# Variants of a minibinder against a Gnk2-homologous domain

The target is the Gnk2-homologous domain of putative cysteine-rich receptor-like protein kinase 31 from Arabidopsis thaliana.

Target sequence: QKCGESVFFRPNGNYDTNRRLVLSTLASNVSSQNNRFYNVSVGEGAGRIYALGLCIPGSDPRVCSDCIQLASQGLLQTCPNQTDSFYWTGDNADKTLCFVRYSNNSF

Starting binder sequence: QSIEEIKEEIKKEIREGKDLSKDPNQLDMIFLRIFNLASTPEGVEAAEELMEEIVENVTLSPSDQEIYDDLLDYIRQ

A model of the two together, with the target as the first chain:
Amino acid sequence: QKCGESVFFRPNGNYDTNRRLVLSTLASNVSSQNNRFYNVSVGEGAGRIYALGLCIPGSDPRVCSDCIQLASQGLLQTCPNQTDSFYWTGDNADKTLCFVRYSNNSF
Amino acid sequence: QSIEEIKEEIKKEIREGKDLSKDPNQLDMIFLRIFNLASTPEGVEAAEELMEEIVENVTLSPSDQEIYDDLLDYIRQ
Repeated sequence: QKCGESVFFRPNGNYDTNRRLVLSTLASNVSSQNNRFYNVSVGEGAGRIYALGLCIPGSDPRVCSDCIQLASQGLLQTCPNQTDSFYWTGDNADKTLCFVRYSNNSF
Repeated sequence: QSIEEIKEEIKKEIREGKDLSKDPNQLDMIFLRIFNLASTPEGVEAAEELMEEIVENVTLSPSDQEIYDDLLDYIRQ
């Protein structure tokens, strides 16, 4: 779980709006993929964000969806204005292992 | 599938992954699989070995290096 240190966006600006949109939709988009992988970009120019979510392939769709939602909310809470962040979450007991990443640079 | 079998499968992907820079999503999936191994005491040694294999075979971008370092801290806590 790490926030970028060098570049920040204006709260409620175009990037932040797109970040909130992407992070709010990742859970359903990742969990509906057979390979539990979803890569997306939203916006243009300075407002453009690239995001990725993934779960272990073969994971239960509801478990994956819940994991990605928790990771996305965790990023919003811990990285309030950083342009680059990632979040690992889950544990073996819950079998909820997933990863969320976003950046203003394509990856 | 045993921990040893999983470890050797991932190790092969790392060694043969000449296309990791062309498919950065494969690298992120490898990281998640290592995280999964390290989530149990039985998998920690395998996870550590795979982290060393990555350093020996892959040039990490700055952002991938940050992900690598965070995963390594998780494994070693």

All structures and binding effects described here are computed predictions, not experimental measurements.

(1) Phe35→Val + Asn36→Val + Asp70→Leu is predicted to diminish binding relative to the starting binder, which serves as the template until a candidate outranks it. In the template, Phe35 rests on target Trp88 and Leu97, Asn36 on target Ile56 and Leu97, and Asp70 hydrogen-bonds to the backbone of target Gln1. The candidate cannot be placed reliably, so the shorter reach of valine and leucine's inability to form that bond are only possible causes.

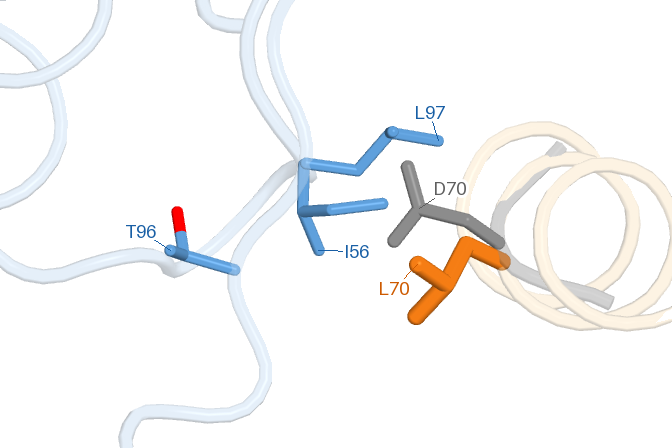
Asp70→Leu, with the template overlaid on the candidate's pose: old side chain gray, new orange, and target Ile56, Thr96 and Leu97 blue. Throughout, dashed lines are the polar contacts of just the one model drawn; some don't hold up in repeat predictions, and the text doesn't count them.

(2) Asp28→Glu gives a large predicted loss. Asp28, in the binder's helix 2, lies against target Phe99 and forms a salt bridge with target Arg101. Glutamate keeps the charge, yet no dependable binding mode emerges, suggesting that a carboxylate held farther out fits poorly here.

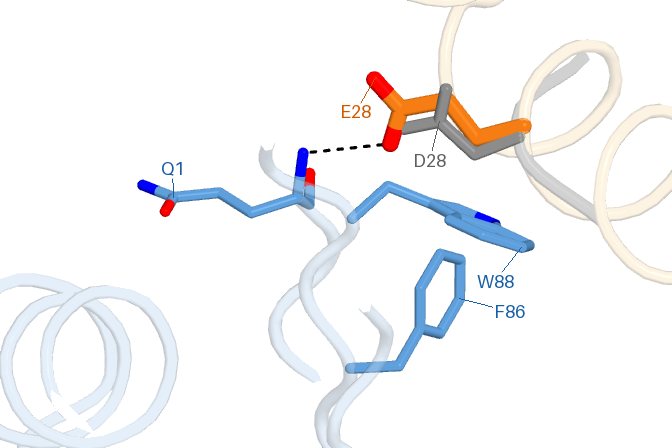
Asp28→Glu, with the template overlaid on the candidate's pose and target Gln1, Phe86 and Trp88 drawn.

(3) Leu32→Glu is predicted to be strongly deleterious. Leu32 projects from helix 2 into a hydrophobic patch formed by target Leu54, Cys55, Ile56, Trp88, Leu97 and Cys98. The candidate's placement is uncertain, but the cost of burying a charge there is a likely explanation.

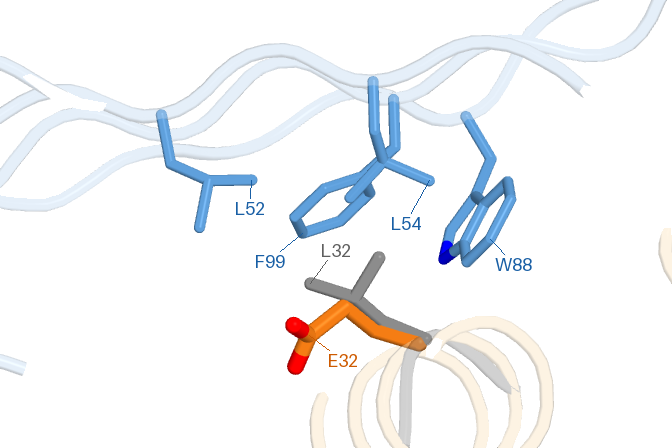
Leu32→Glu in an overlay of both binders, with target Leu52, Leu54, Trp88 and Phe99.

(4) Met29→Leu + Phe31→Met + Asp70→His comes out behind in the prediction. The template's Met29 contacts target Leu54 and Pro57, Phe31 meets target Trp88, and Asp70, in helix 4, engages target Gln1 and Phe86. Without a trustworthy model of the new complex, the loss cannot be traced to any one mutation.

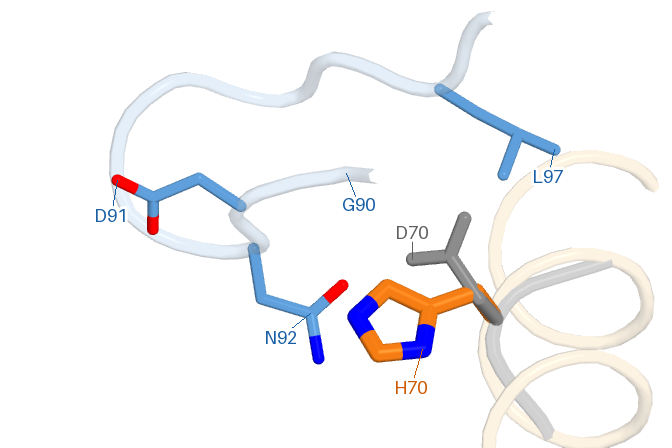
Asp70→His in an overlay of both binders, with target Gly90, Asp91, Asn92 and Leu97.

(5) Phe35→Trp is predicted to be neutral. The larger ring covers the same target residues, Trp88 and Leu97. Binder Thr40 and Tyr74 gain contacts while Asn36 and Ile67 lose some, changes that may offset each other. The template keeps Phe35.

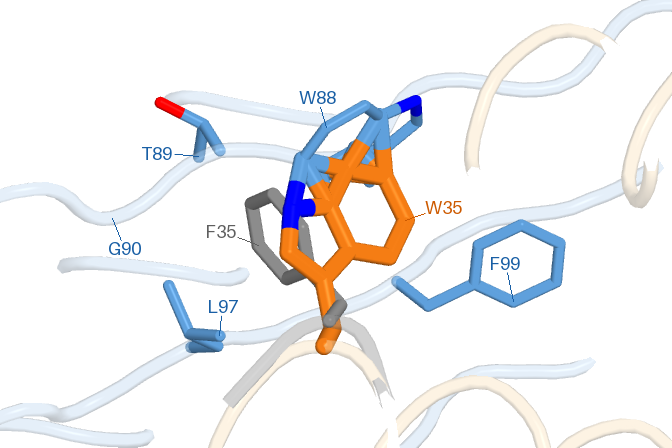
Phe35→Trp with target Trp88, Thr89, Gly90, Leu97 and Phe99.

(6) Thr40→Leu leaves predicted binding about the same and is not retained. Either side chain at this loop position only grazes target Asn92, so the added hydrophobic surface apparently finds little to cover. Nearby, binder Asn36 loses contact with target Ile56.

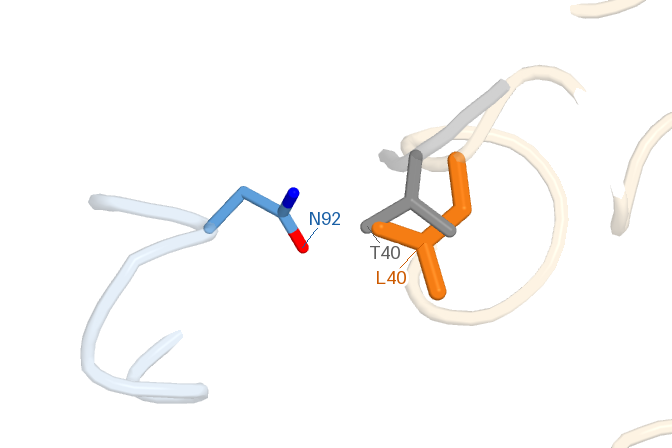
Thr40→Leu with target Asn92.

(7) Asp70→Glu brings neither a predicted gain nor a loss, and the template stands. The longer side chain stays on target Phe86 but exchanges the hydrogen bond to target Gln1 for contact with Lys2. Binder Tyr74 gains a hydrogen bond to target Asn92, while Ile67 leaves target Phe99, apparently an even trade.

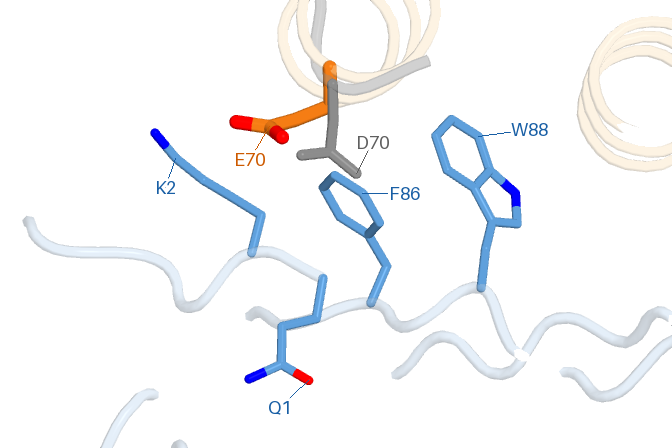
Asp70→Glu with target Gln1, Lys2, Phe86 and Trp88.

(8) The Glu66→Lys candidate is expected to be a much weaker binder. Glu66, in helix 4, only brushes target Lys2 and Phe86, yet reversing its charge leaves no well-defined complex. Lost packing hardly explains this, although repulsion from target Lys2 might.

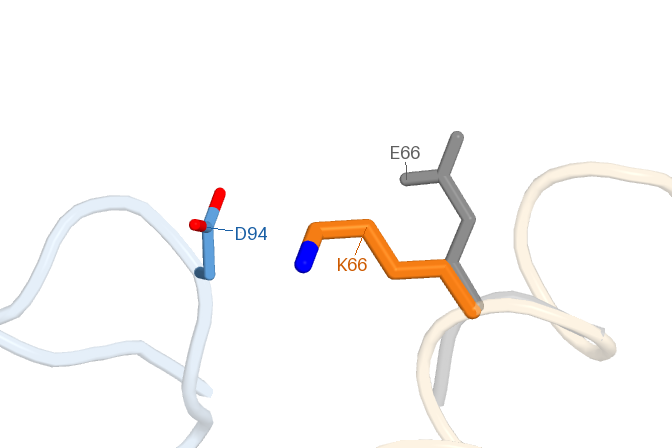
Glu66→Lys in an overlay of both binders, with target Asp94.

(9) Met29→Ile + Phe31→Ile + Phe35→Ser comes out level in the prediction and is not carried forward. Ile29 largely withdraws from the target, while Ile31 still meets target Trp88. Ser35 also keeps that contact and hydrogen-bonds to target Thr96, whose backbone now bonds with binder Asn36. These polar interactions may compensate for the reduced hydrophobic packing.

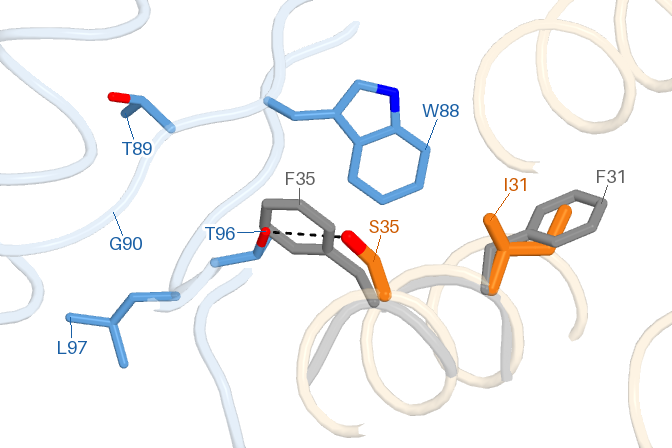
Phe35→Ser + Phe31→Ile with target Trp88, Thr89, Gly90, Thr96 and Leu97.

(10) Phe35→Lys + Asn36→Trp + Ser39→Lys produces a large predicted gain and becomes the template. Lys35 preserves the packing against target Trp88 and Leu97, presumably through its aliphatic stem. Trp36 keeps asparagine's target partners, Ile56 and Leu97, and extends over Lys95 and Thr96. Whereas Ser39 touches target Asn92, Lys39 forms a salt bridge with target Asp94 and leans on Leu97. Broader coverage of this target loop and the new charge pair plausibly both help, but no mutation is tested alone.

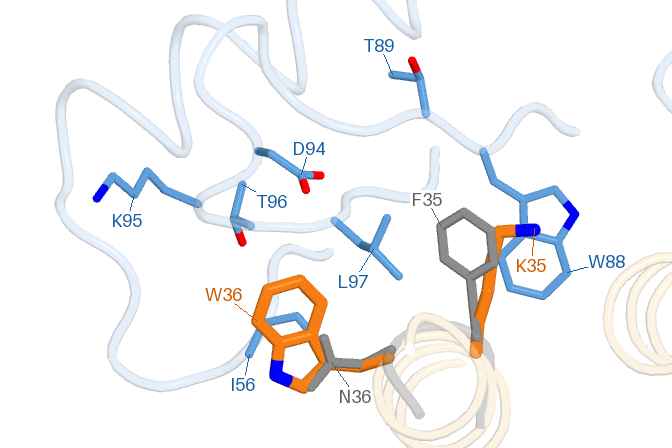
Asn36→Trp + Phe35→Lys with target Ile56, Trp88, Asp94, Lys95, Thr96 and Leu97.

(11) Pro24→Tyr is predicted to be neutral on the new template, which keeps proline. Both rings lie against target Phe107, and the larger one finds no further partner. Binder Lys39 adds packing against target Asp94 without evident benefit.

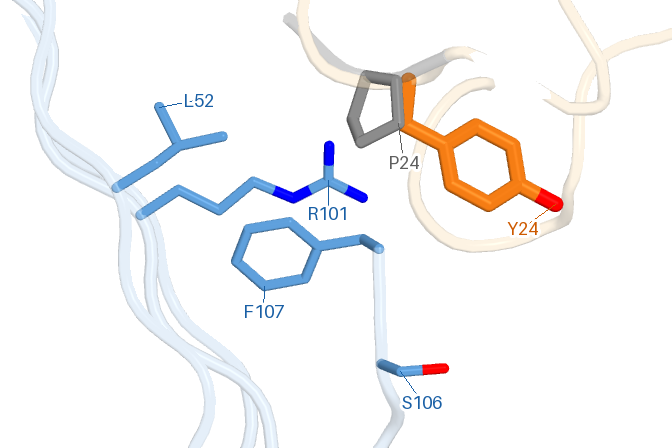
Pro24→Tyr with target Leu52, Arg101, Ser106 and Phe107.

(12) Ile6→Arg + Asn25→Glu + Asp28→Met is predicted to boost binding slightly, and all three mutations are carried forward. Met28 gives up the salt bridge to target Arg101 but reaches target Leu52 and Leu54 as well as Phe99, suggesting that hydrophobic packing can replace the charge pair. Glu25 remains on target Phe37 and adds a hydrogen bond to target Asn35. Position 6, in helix 1, has no persistent target contact before or after. The individual contributions are unresolved.

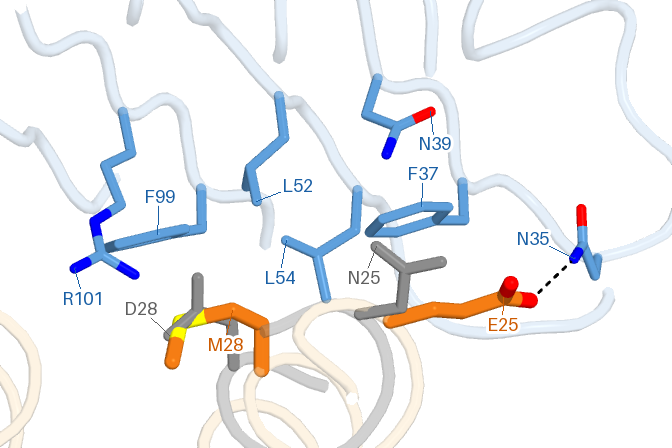
Asp28→Met + Asn25→Glu with target Asn35, Phe37, Leu52, Leu54, Phe99 and Arg101.

(13) Val55→Ala comes out slightly ahead in the prediction and joins the template. Neither residue at this helix 3 position consistently touches the target, so the contacts do not explain the gain.

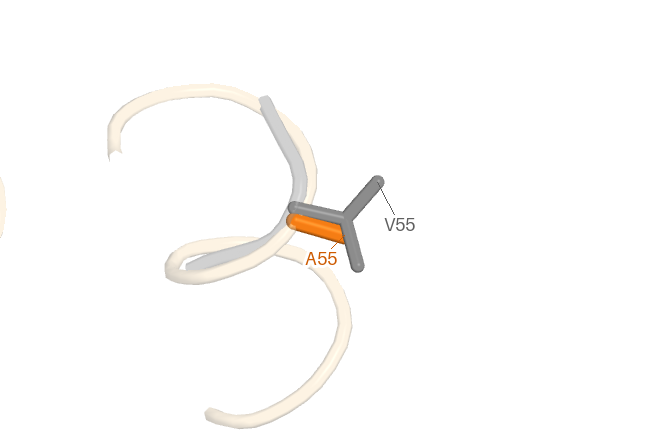
Val55→Ala, with no target residue near enough to draw.

(14) Met29→Ser makes no appreciable difference to predicted binding, and methionine stays. Serine only skims target Leu54 and Pro57, against which methionine packs, and binder Pro24, Trp36 and Asp70 also shed contacts. As candidate 9 suggests, close packing at position 29 seems dispensable.

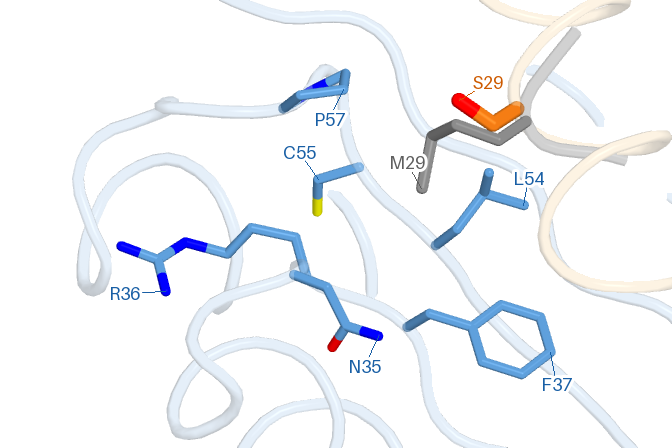
Met29→Ser with target Asn35, Arg36, Phe37, Leu54, Cys55 and Pro57.

(15) Met28→Ile + Arg33→Ile + Asp70→Thr results in a large predicted loss. The shorter, branched Ile28 no longer reaches target Leu52, Ile33 loses arginine's glancing contact with target Ile56, and Thr70 lacks aspartate's hydrogen bonds to target Gln1 and Trp88. Binder Leu32 also separates from target Cys55 and Trp88. Together these changes probably outweigh the additions, which include a salt bridge between binder Lys35 and target Asp91.

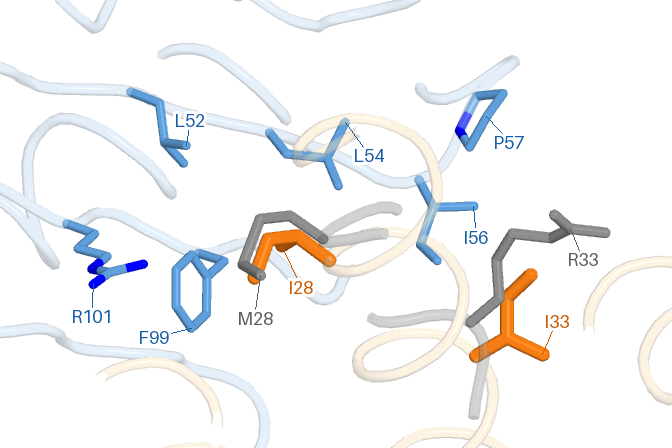
Met28→Ile + Arg33→Ile with target Leu52, Leu54, Ile56, Pro57, Phe99 and Arg101.

(16) Pro24→Ser + Lys35→Ile + Glu66→Met is predicted to be deleterious. Ser24 adds a hydrogen bond to the backbone of target Phe107, Ile35 keeps lysine's partners, and Met66 spreads over target Lys2, Gly4, Asp84 and Phe86. However, binder Leu32, Trp36 and Lys39 lose contact with target Trp88, Thr96 and Leu97, respectively. Looser packing along helix 2, or removal of the negative charge at position 66, may cost more than the new contacts provide.

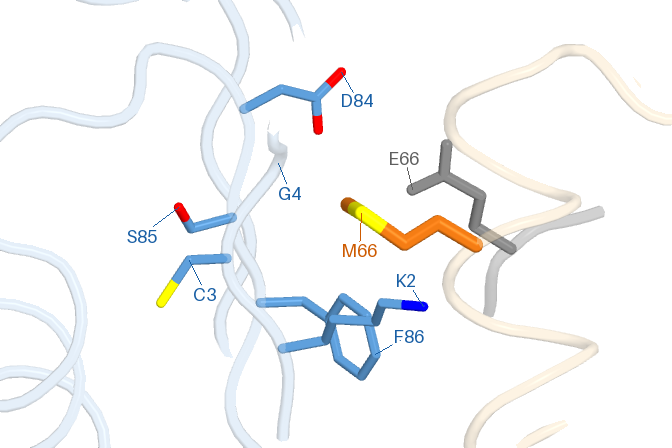
Glu66→Met with target Lys2, Cys3, Gly4, Asp84, Ser85 and Phe86.

Candidate 13 ranks highest overall and is expected to be a much stronger binder than the starting design. It carries Ile6→Arg + Asn25→Glu + Asp28→Met + Phe35→Lys + Asn36→Trp + Ser39→Lys + Val55→Ala.

Final binder sequence: QSIEERKEEIKKEIREGKDLSKDPEQLMMIFLRIKWLAKTPEGVEAAEELMEEIAENVTLSPSDQEIYDDLLDYIRQ

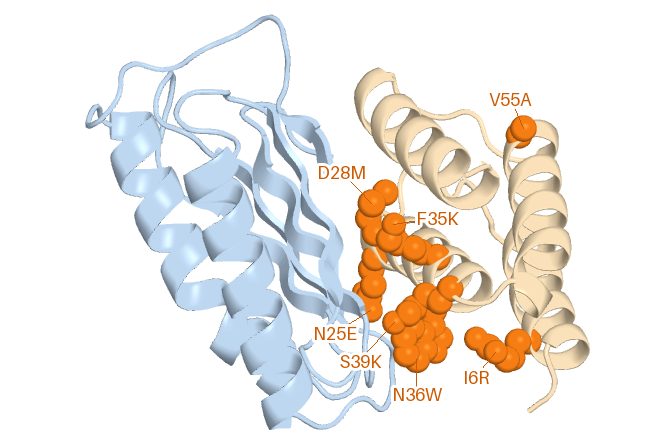
The final complex, with the target pale blue, the binder pale orange, and side chains that differ from the start as orange spheres.

The predictions favor a binder whose helix 2 covers the target's hydrophobic strands with leucine at position 32 and a long, flexible nonpolar residue such as methionine at 28. They also favor the combination of Lys35, a large aromatic at 36 and a positive charge at 39 facing target Asp94. Glu25 supplies a hydrogen bond near the other end of this helix. On helix 4, the preferred design retains Ser63 and Asp64 as polar partners for target Arg101, Ile67 against the target's aromatic residues, and acidic side chains at 66 and 70. Binder positions 24, 29 and 35 tolerate some variation.

The clearest changes to avoid are glutamate at 28 or 32 and lysine at 66. Replacing the acid at 70 with leucine, histidine or threonine also accompanies predicted losses, although always alongside other mutations.